Mutating a nanobody against a ubiquitin-like protein

The target is a ubiquitin-like protein from Bilateria: MSSSVPADMINLRLILVSGKTKEFLYSPNDSAADIAKHVYDNWPMDWEEEQVSSPNILRLIYQGRFLHGNVTLGALKLPLGKTTVMHLVARETLPEPNSQGQRNREKTGESNCCVIL

The starting nanobody, numbered sequentially along its chain, is: QVQLVESGGGLVQAGGSLRLSCAASGSVSSINIMGWYRQAPGKERELVAAINVALGNTYYADSVKGRFTISRDNAKNTVYLQMNSLKPEDTAVYYCAAIRILREVVYWGQGTQVTVSS

Predicted complex (target, then binder):
């Protein structure tokens, strides 16, 4: 049986730094930022150990380049009805080298308390 | 910065083996992922294999699973791609890549040709 990917959609196989993979369907109009938010909001149960604190730290890597958030899959000219592989990585901020890092950030200082999806 | 030097490419008969090496030098301490891409004439570049340099977790493209093995020697900052049971379809230029996530940058080697004759 041939591919089950809809002819007007793009199947993204996302690879985590842990080596885990998952596939998601998107349209050419979806941007890298849209995809990051969608994955964050629909985080696979088997990716629990890789859970991230915000969609804003997720990055997509396609053919060895980081995608800007506003780049659409259509702008990349990805083949419709086919699978494309990308890394999904988290750009987490490391503590400052002076070792006084902000380990105890005020959680209440995050004024956007809820991303309800 | 980071420099990547590939070696080990060449001409081999189908069914044979090659081992590619990629030595990283420079500011290597924050590299997160190293891996291999390949590009055959007239085809898009594709990810072949990747390794998390700190944890050792690996990824393989479906077309190479069971035949190719990626490994690392962190003391030498070098990753290897052992390619067994080579097929003519594996003919391509193989590129080493290193990903530094925090800086959102990818470093590339110059590529090494692998040619598999029937």
């Amino acid at each position: 049986m041939s591919s089950s990917v809809p002819a007007d959609m793009i199947n993204l196989r996302l690879i985590l730094v842990s080596g885990k993979t998952k596939e998601f369907l998107y349209s050419p109009n979806d941007s890298a930022a849209d995809i990051a938010k969608h994955v964050y909001d629909n985080w696979p149960m088997d990716w629990e150990e890789e859970q991230v604190s915000s969609p804003n730290i997720l990055r997509l890597i396609y053919q060895g380049r980081f995608l800007h958030g506003n780049v659409t899959l259509g702008a990349l000219k990805l083949p419709l009805g086919k699978t494309t592989v990308m890394h999904l990585v988290a750009r987490e901020t490391l503590p400052e080298p002076n070792s006084q890092g902000q380990r105890n950030r005020e959680k209440t200082g995050e004024s956007n308390c809820c991303v309800i999806l | 910065q980071v420099q990547l030097v590939e070696s080990g490419g060449g001409l081999v008969q189908a069914g044979g083996s090659l081992r590619l090496s990629c030595a990283a030098s420079g500011s290597v301490s924050s590299i997160n992922i190293m891996g291999w891409y390949r590009q055959a004439p007239g085809k898009e570049r594709e990810l072949v294999a990747a390794i998390n340099v700190a944890l050792g977790n690996t990824y393989y493209a479906d077309s190479v699973k069971g035949r190719f093995t990626i490994s690392r020697d962190n003391a030498k900052n070098t990753v290897y791609l052992q390619m067994n049971s080579l097929k003519p379809e594996d003919t391509a230029v193989y590129y080493c890549a290193a990903i530094r996530i925090l800086r959102e940058v990818v470093y590339w080697g110059q590529g090494t040709q692998v040619t598999v004759s029937s």

Every structure and every change in binding here is a computed prediction, and none has been confirmed by measurement.

1. For the binder carrying N52D/E104I, the predicted association with the target is strongly disfavored relative to the starting design, our first incumbent. Before the mutations, Asn52 in CDR2 hydrogen-bonds to the backbone of the target's Val17. Glu104 in CDR3 lies against the target's Phe66 and forms salt bridges with its Arg59 and Arg91. Afterwards, the binder has no reliable placement at all. Aspartate cannot donate a hydrogen bond as asparagine can, and isoleucine cannot pair with an arginine, so either mutation could be responsible.

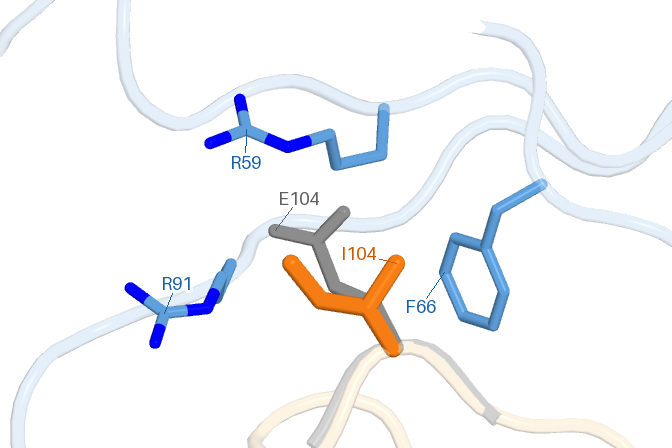
E104I, laid onto the earlier pose beside the target's Arg59, Phe66 and Arg91, with the old side chain gray, the new one orange and target residues blue. Here and below, any dashes link polar atoms that lie close in one sampled model; the text counts only contacts that most of the models share.

2. The predicted binding call for N52W is a large loss. A small amide bonded to the backbone of the target's Val17 becomes a bulky indole, and again the complex cannot be modelled with confidence. We can infer that this spot has too little room for tryptophan, although without a dependable structure we cannot point to a clash.

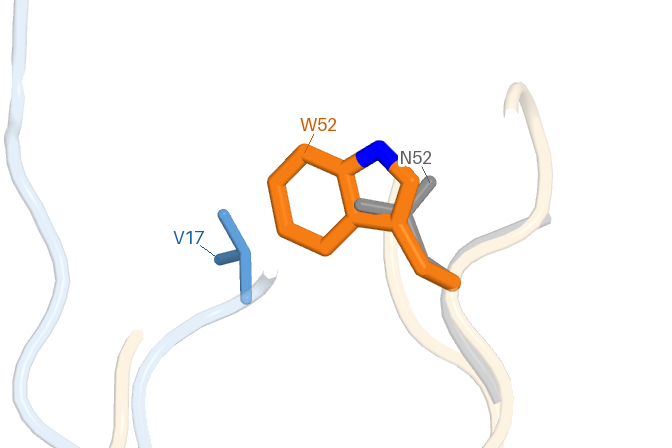
N52W, laid onto the earlier pose, next to the target's Val17.

3. Carrying R100H, the binder is greatly improved in predicted binding, and this design becomes the incumbent. Position 100 in CDR3 only grazes the target's Phe66, whether as arginine or histidine, and the binder's framework Leu47 actually loses its contact with the target's His87. So the contacts do not explain the gain. One possibility is that removing a positive charge helps a loop that binds near the target's Arg59 and Arg91.

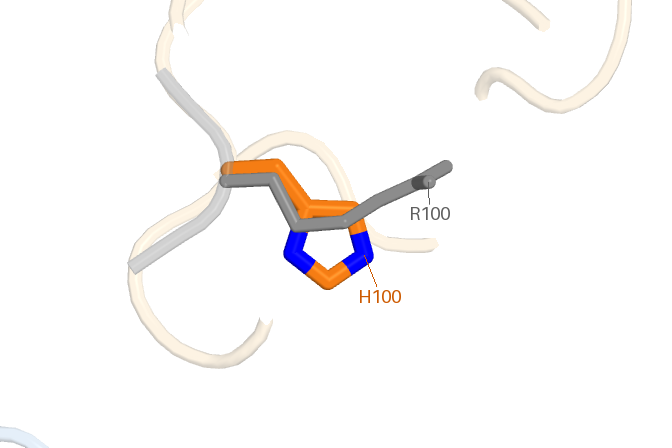
R100H, with no target residue close enough to be drawn.

4. With I101R, the modelled association is strongly disfavored relative to the incumbent. Ile101 in CDR3 rests on the target's Val89 and Arg91, and with arginine in its place no convincing pose emerges. The likely trouble is that we give up a greasy contact with valine while bringing a positive charge up to a target arginine.

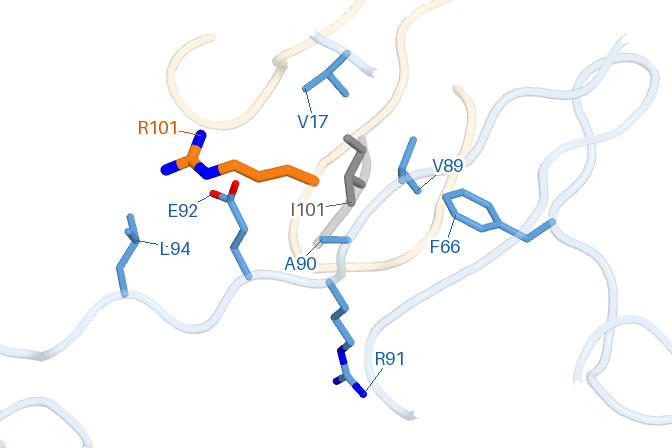
I101R among target residues including Val89, Ala90 and Arg91.

5. For T58H/L102F, the computed binding call is essentially no change, and the incumbent stays. Position 58 in CDR2 just brushes the target's Gly19 with either side chain. In CDR3, Leu102 packs against the target's Arg91, whereas Phe102 lies on the target's Glu92 and Thr93. Both hydrogen-bond to Arg91 through their backbone. One packing surface seems to be traded for another, though the two mutations could also offset each other.

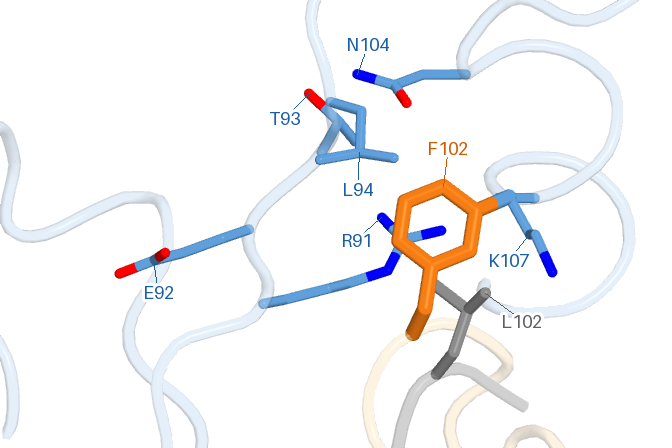
L102F beside the target's Arg91, Glu92, Thr93 and Leu94.

6. Carrying I99L/L102Y, the binder is expected to be impaired in binding relative to the incumbent. Ile99 in CDR3 touches both Ile61 and Phe66 of the target, but leucine, which branches farther from the backbone, keeps only Ile61. Tyr102 retains the backbone hydrogen bond to the target's Arg91 and shifts its packing to Glu92. The binder's Tyr59 also comes away from the target's Val85. Thinner hydrophobic packing is a plausible cause, but we cannot assign it to one mutation.

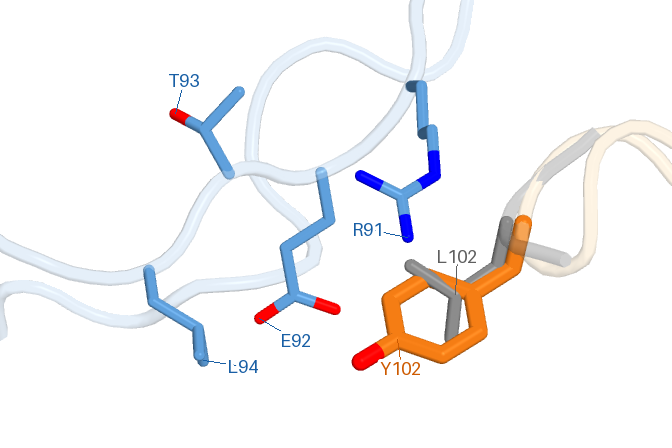
L102Y with the target's loop from Arg91 to Leu94.

7. For the binder carrying E104Y, the predicted association is strongly disfavored compared with the incumbent. Tyrosine still lies against the target's Arg59, Phe66 and Arg91, and it even hydrogen-bonds to Arg59. What disappears is the salt bridging to both arginines. Because this is a single mutation, it is our clearest evidence that the site wants a negative charge, and that a neutral hydrogen bond is a poor substitute.

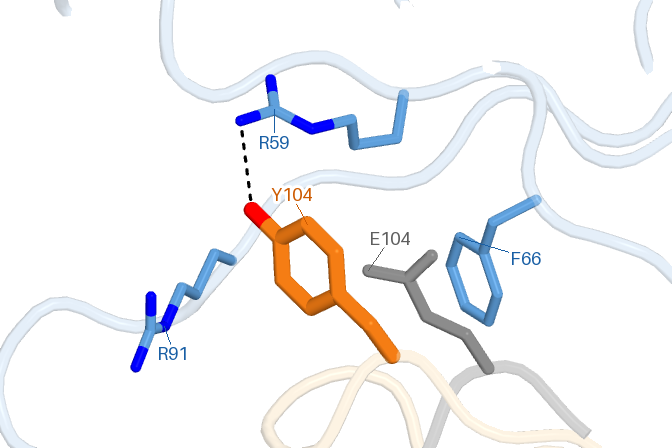
E104Y with the target's Arg59, Phe66 and Arg91.

8. The predicted binding call for I33L/L102F is a gain, and both mutations pass into the new incumbent. In CDR1, Ile33 touches the target's Val17, while Leu33 reaches His87 as well. Phe102 keeps both the backbone hydrogen bond and the packing that leucine has with the target's Arg91, and adds Thr93. Broader packing at both sites probably helps. Recall that L102F makes no difference alongside T58H, which hints that Leu33 matters, but neither mutation is tested alone.

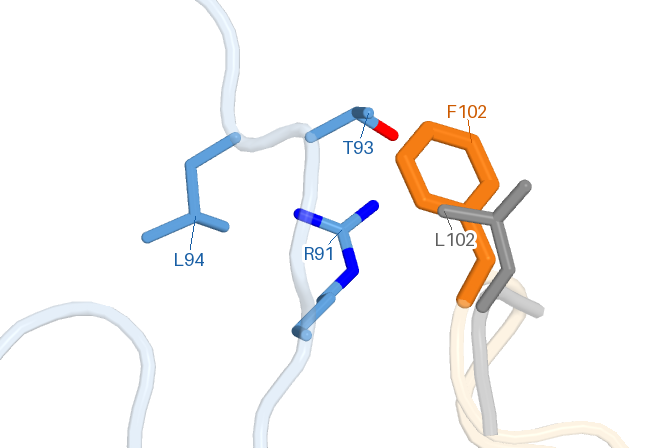
L102F next to the target's Arg91, Thr93 and Leu94.

9. Carrying L55Y, the binder is about unchanged in modelled binding, so we keep the incumbent. Leu55 in CDR2 has no consistent partner on the target. Tyrosine finds Ile116, near the end of the target chain. That tail may be too mobile to reward the contact; in any case, touching more of the target does not automatically improve a prediction.

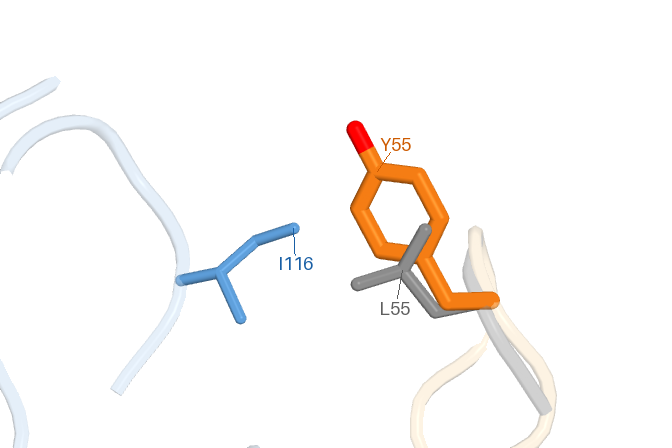
L55Y and the target's Ile116, with the old binder laid onto the new pose.

10. With I99W/E104I, the computed association is heavily disfavored relative to the incumbent. Trp99 keeps the target's Ile61 and Phe66, and adds packing and a hydrogen bond at the backbone of Gly64. Ile104 keeps glutamate's neighbors but forfeits its salt bridges. The whole binder shifts: its Arg45 loses a hydrogen bond to the backbone of the target's Gln63, its Phe102 stops packing against Arg91, and its Val106 leaves Phe66. The missing charge fits what we see with E104Y, and the large indole may contribute by displacing the binder.

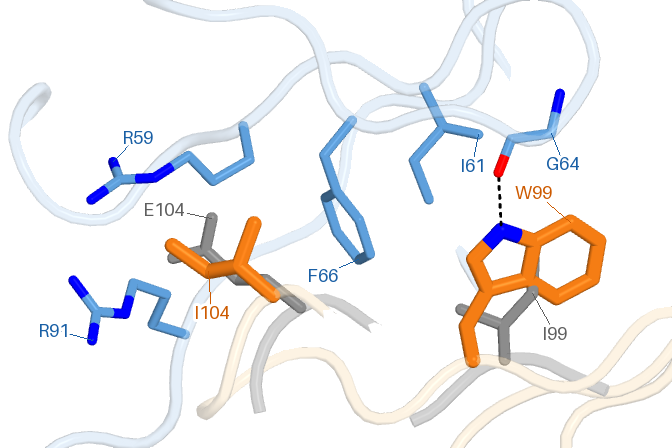
I99W/E104I with the target's Arg59, Ile61, Gly64, Phe66 and Arg91.

11. For L33Y/I101T, the predicted binding call is a large loss. In the incumbent, Leu33 sits against the target's Val17 and His87, and Ile101 against its Val89 and Arg91. The mutant has no trustworthy pose. Tyrosine may be too large for the first site, and threonine too small and polar for the second. That would agree with I101R in suggesting that position 101 needs a hydrophobic side chain, though here the effects cannot be separated.

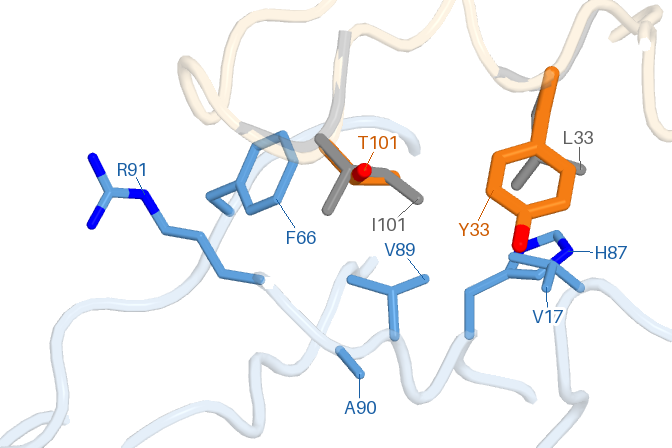
L33Y/I101T, laid onto the earlier pose, near the target's Val17, His87, Val89 and Arg91.

12. Carrying A50N/N52Q, the binder is improved in predicted binding and replaces the incumbent. Ala50 in CDR2 scarcely reaches the target's His87, whereas Asn50 hydrogen-bonds to it, and the binder's Leu47 regains its contact with that histidine. Gln52 packs against the target's Val17 in place of asparagine's hydrogen bond, and the binder's Asn57 loses its bond to the backbone of the target's Ser18. Better engagement of His87 may outweigh these losses, though the credit belongs to the pair. Notice that the bond to Val17 is dispensable here, so its loss alone is unlikely to explain the result with N52W.

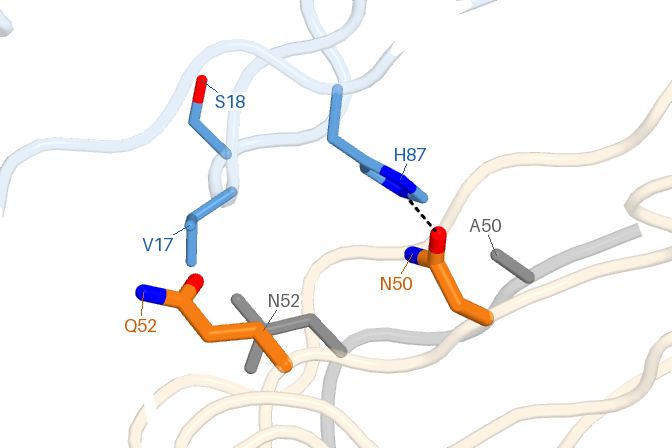
A50N/N52Q with the target's Val17, Ser18 and His87.

13. For the binder carrying F102T/E104P, the expected association is disfavored relative to the incumbent. By now, Phe102 spreads across the target's Arg91, Glu92, Thr93 and Leu94. Threonine keeps the backbone hydrogen bond to Arg91 but packs only against Glu92. Pro104 still touches the target's Phe66 and Arg91, but leaves Arg59 and can form no salt bridge. Both the smaller surface and the absent charge plausibly contribute.

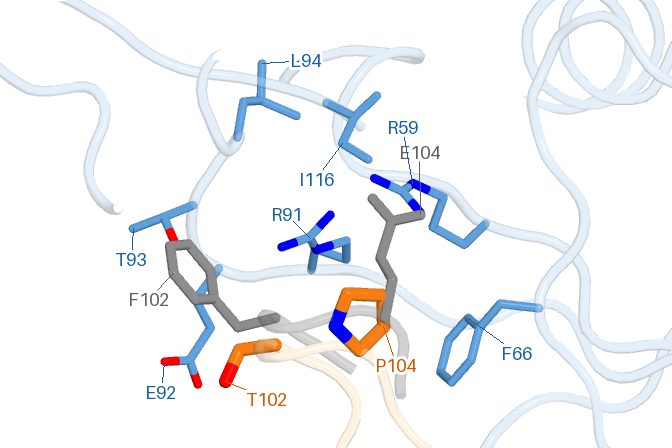
F102T/E104P with target residues including Arg59, Phe66 and the loop from Arg91 to Leu94.

14. The computed binding call for V106F is a loss. Val106 in CDR3 sits against the target's Gly64 and Phe66, and phenylalanine extends to Ile61 too. But the binder's Ile99 then loses that same Ile61, and its framework Tyr37 loses the target's Gln63. The ring appears to gain its contact by crowding out neighbors that already fit.

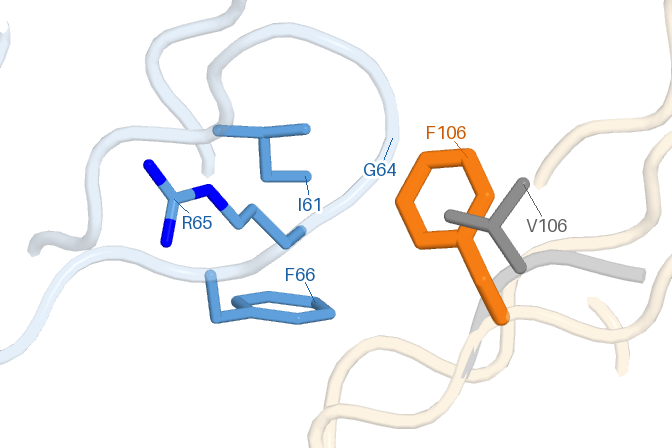
V106F beside the target's Ile61, Gly64, Arg65 and Phe66.

15. Carrying N57Q/F102V, the binder is impaired in modelled binding relative to the incumbent. Position 57 in CDR2 rests on the target's Ser18 with either amide. Val102 holds the backbone hydrogen bond to the target's Arg91 but gives up all of phenylalanine's packing along that loop, and the binder's Leu47 slips off the target's His87. The contacts point toward the smaller side chain at 102, although N57Q may share the responsibility.

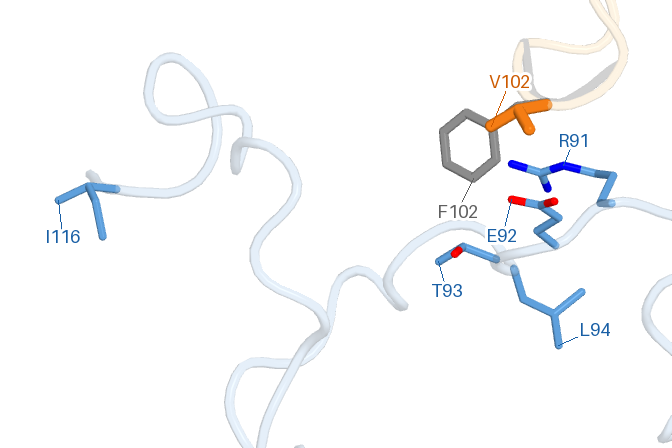
F102V with the target's Arg91 to Leu94 and Ile116.

16. With Y59R/F102I, the predicted association is strongly disfavored relative to the incumbent. Tyr59 in CDR2 covers the target's Ile15 and Thr21, while Phe102 covers its loop from Arg91 to Leu94. With both rings gone, no credible complex is found. Arginine is probably a poor match for that partly hydrophobic strand surface, and isoleucine offers the loop less area, but we cannot tell which matters more.

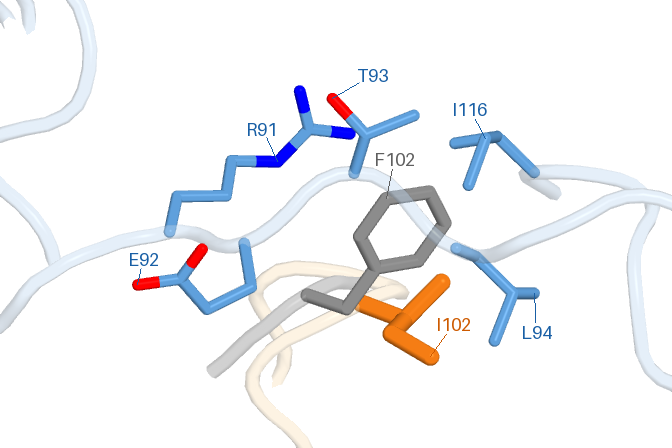
F102I, laid onto the earlier pose, near the target's Arg91 to Leu94 and Ile116.

The best design overall is the one from paragraph 12, carrying I33L/A50N/N52Q/R100H/L102F. It has a confidently modelled interface and is predicted to bind far better than the starting nanobody.

Its sequence is: QVQLVESGGGLVQAGGSLRLSCAASGSVSSINLMGWYRQAPGKERELVANIQVALGNTYYADSVKGRFTISRDNAKNTVYLQMNSLKPEDTAVYYCAAIHIFREVVYWGQGTQVTVSS

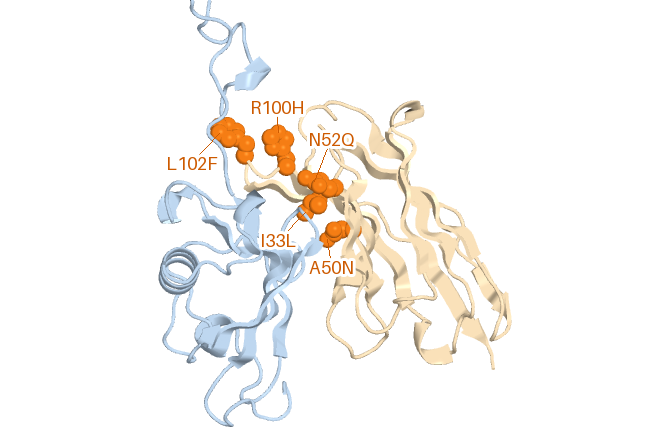
The whole final complex, with the target pale blue, the binder pale orange and the side chains that differ from the start as orange spheres.

So what does this target want? The predictions favor a CDR3 that combines a negative charge with well-fitted hydrophobic side chains. Glu104 pairs with the target's Arg59 and Arg91, and every design that replaces it fares worse. Ile99 and Val106 share the target's patch around Ile61, Gly64 and Phe66, while Ile101 rests on Val89 and Arg91. Phe102 supplies a broad surface for the loop from Arg91 to Leu94, along with a backbone hydrogen bond. At position 100, histidine is strongly favored over arginine, for reasons the contacts leave open.

Outside CDR3, the predictions favor medium-sized side chains, Leu33 and Gln52, at the target's Val17, and a hydrogen-bonding Asn50 at its His87, though each arrives as part of a pair. Tyr59 remains over the target's Ile15 and Thr21. The framework takes part too, with contacts these designs never test directly: Asp62 pairs with the target's Arg13, and Tyr37, Glu44, Arg45 and Trp108 meet its loop from Tyr62 to Gly64.

The predictions argue against losing the charge at binder position 104, placing arginine at 100 or 101, and putting large rings at 52 or 106. With less certainty, they also discourage shrinking Phe102 or replacing Ile99 and Tyr59. An added contact seems to pay only when the surrounding fit survives it.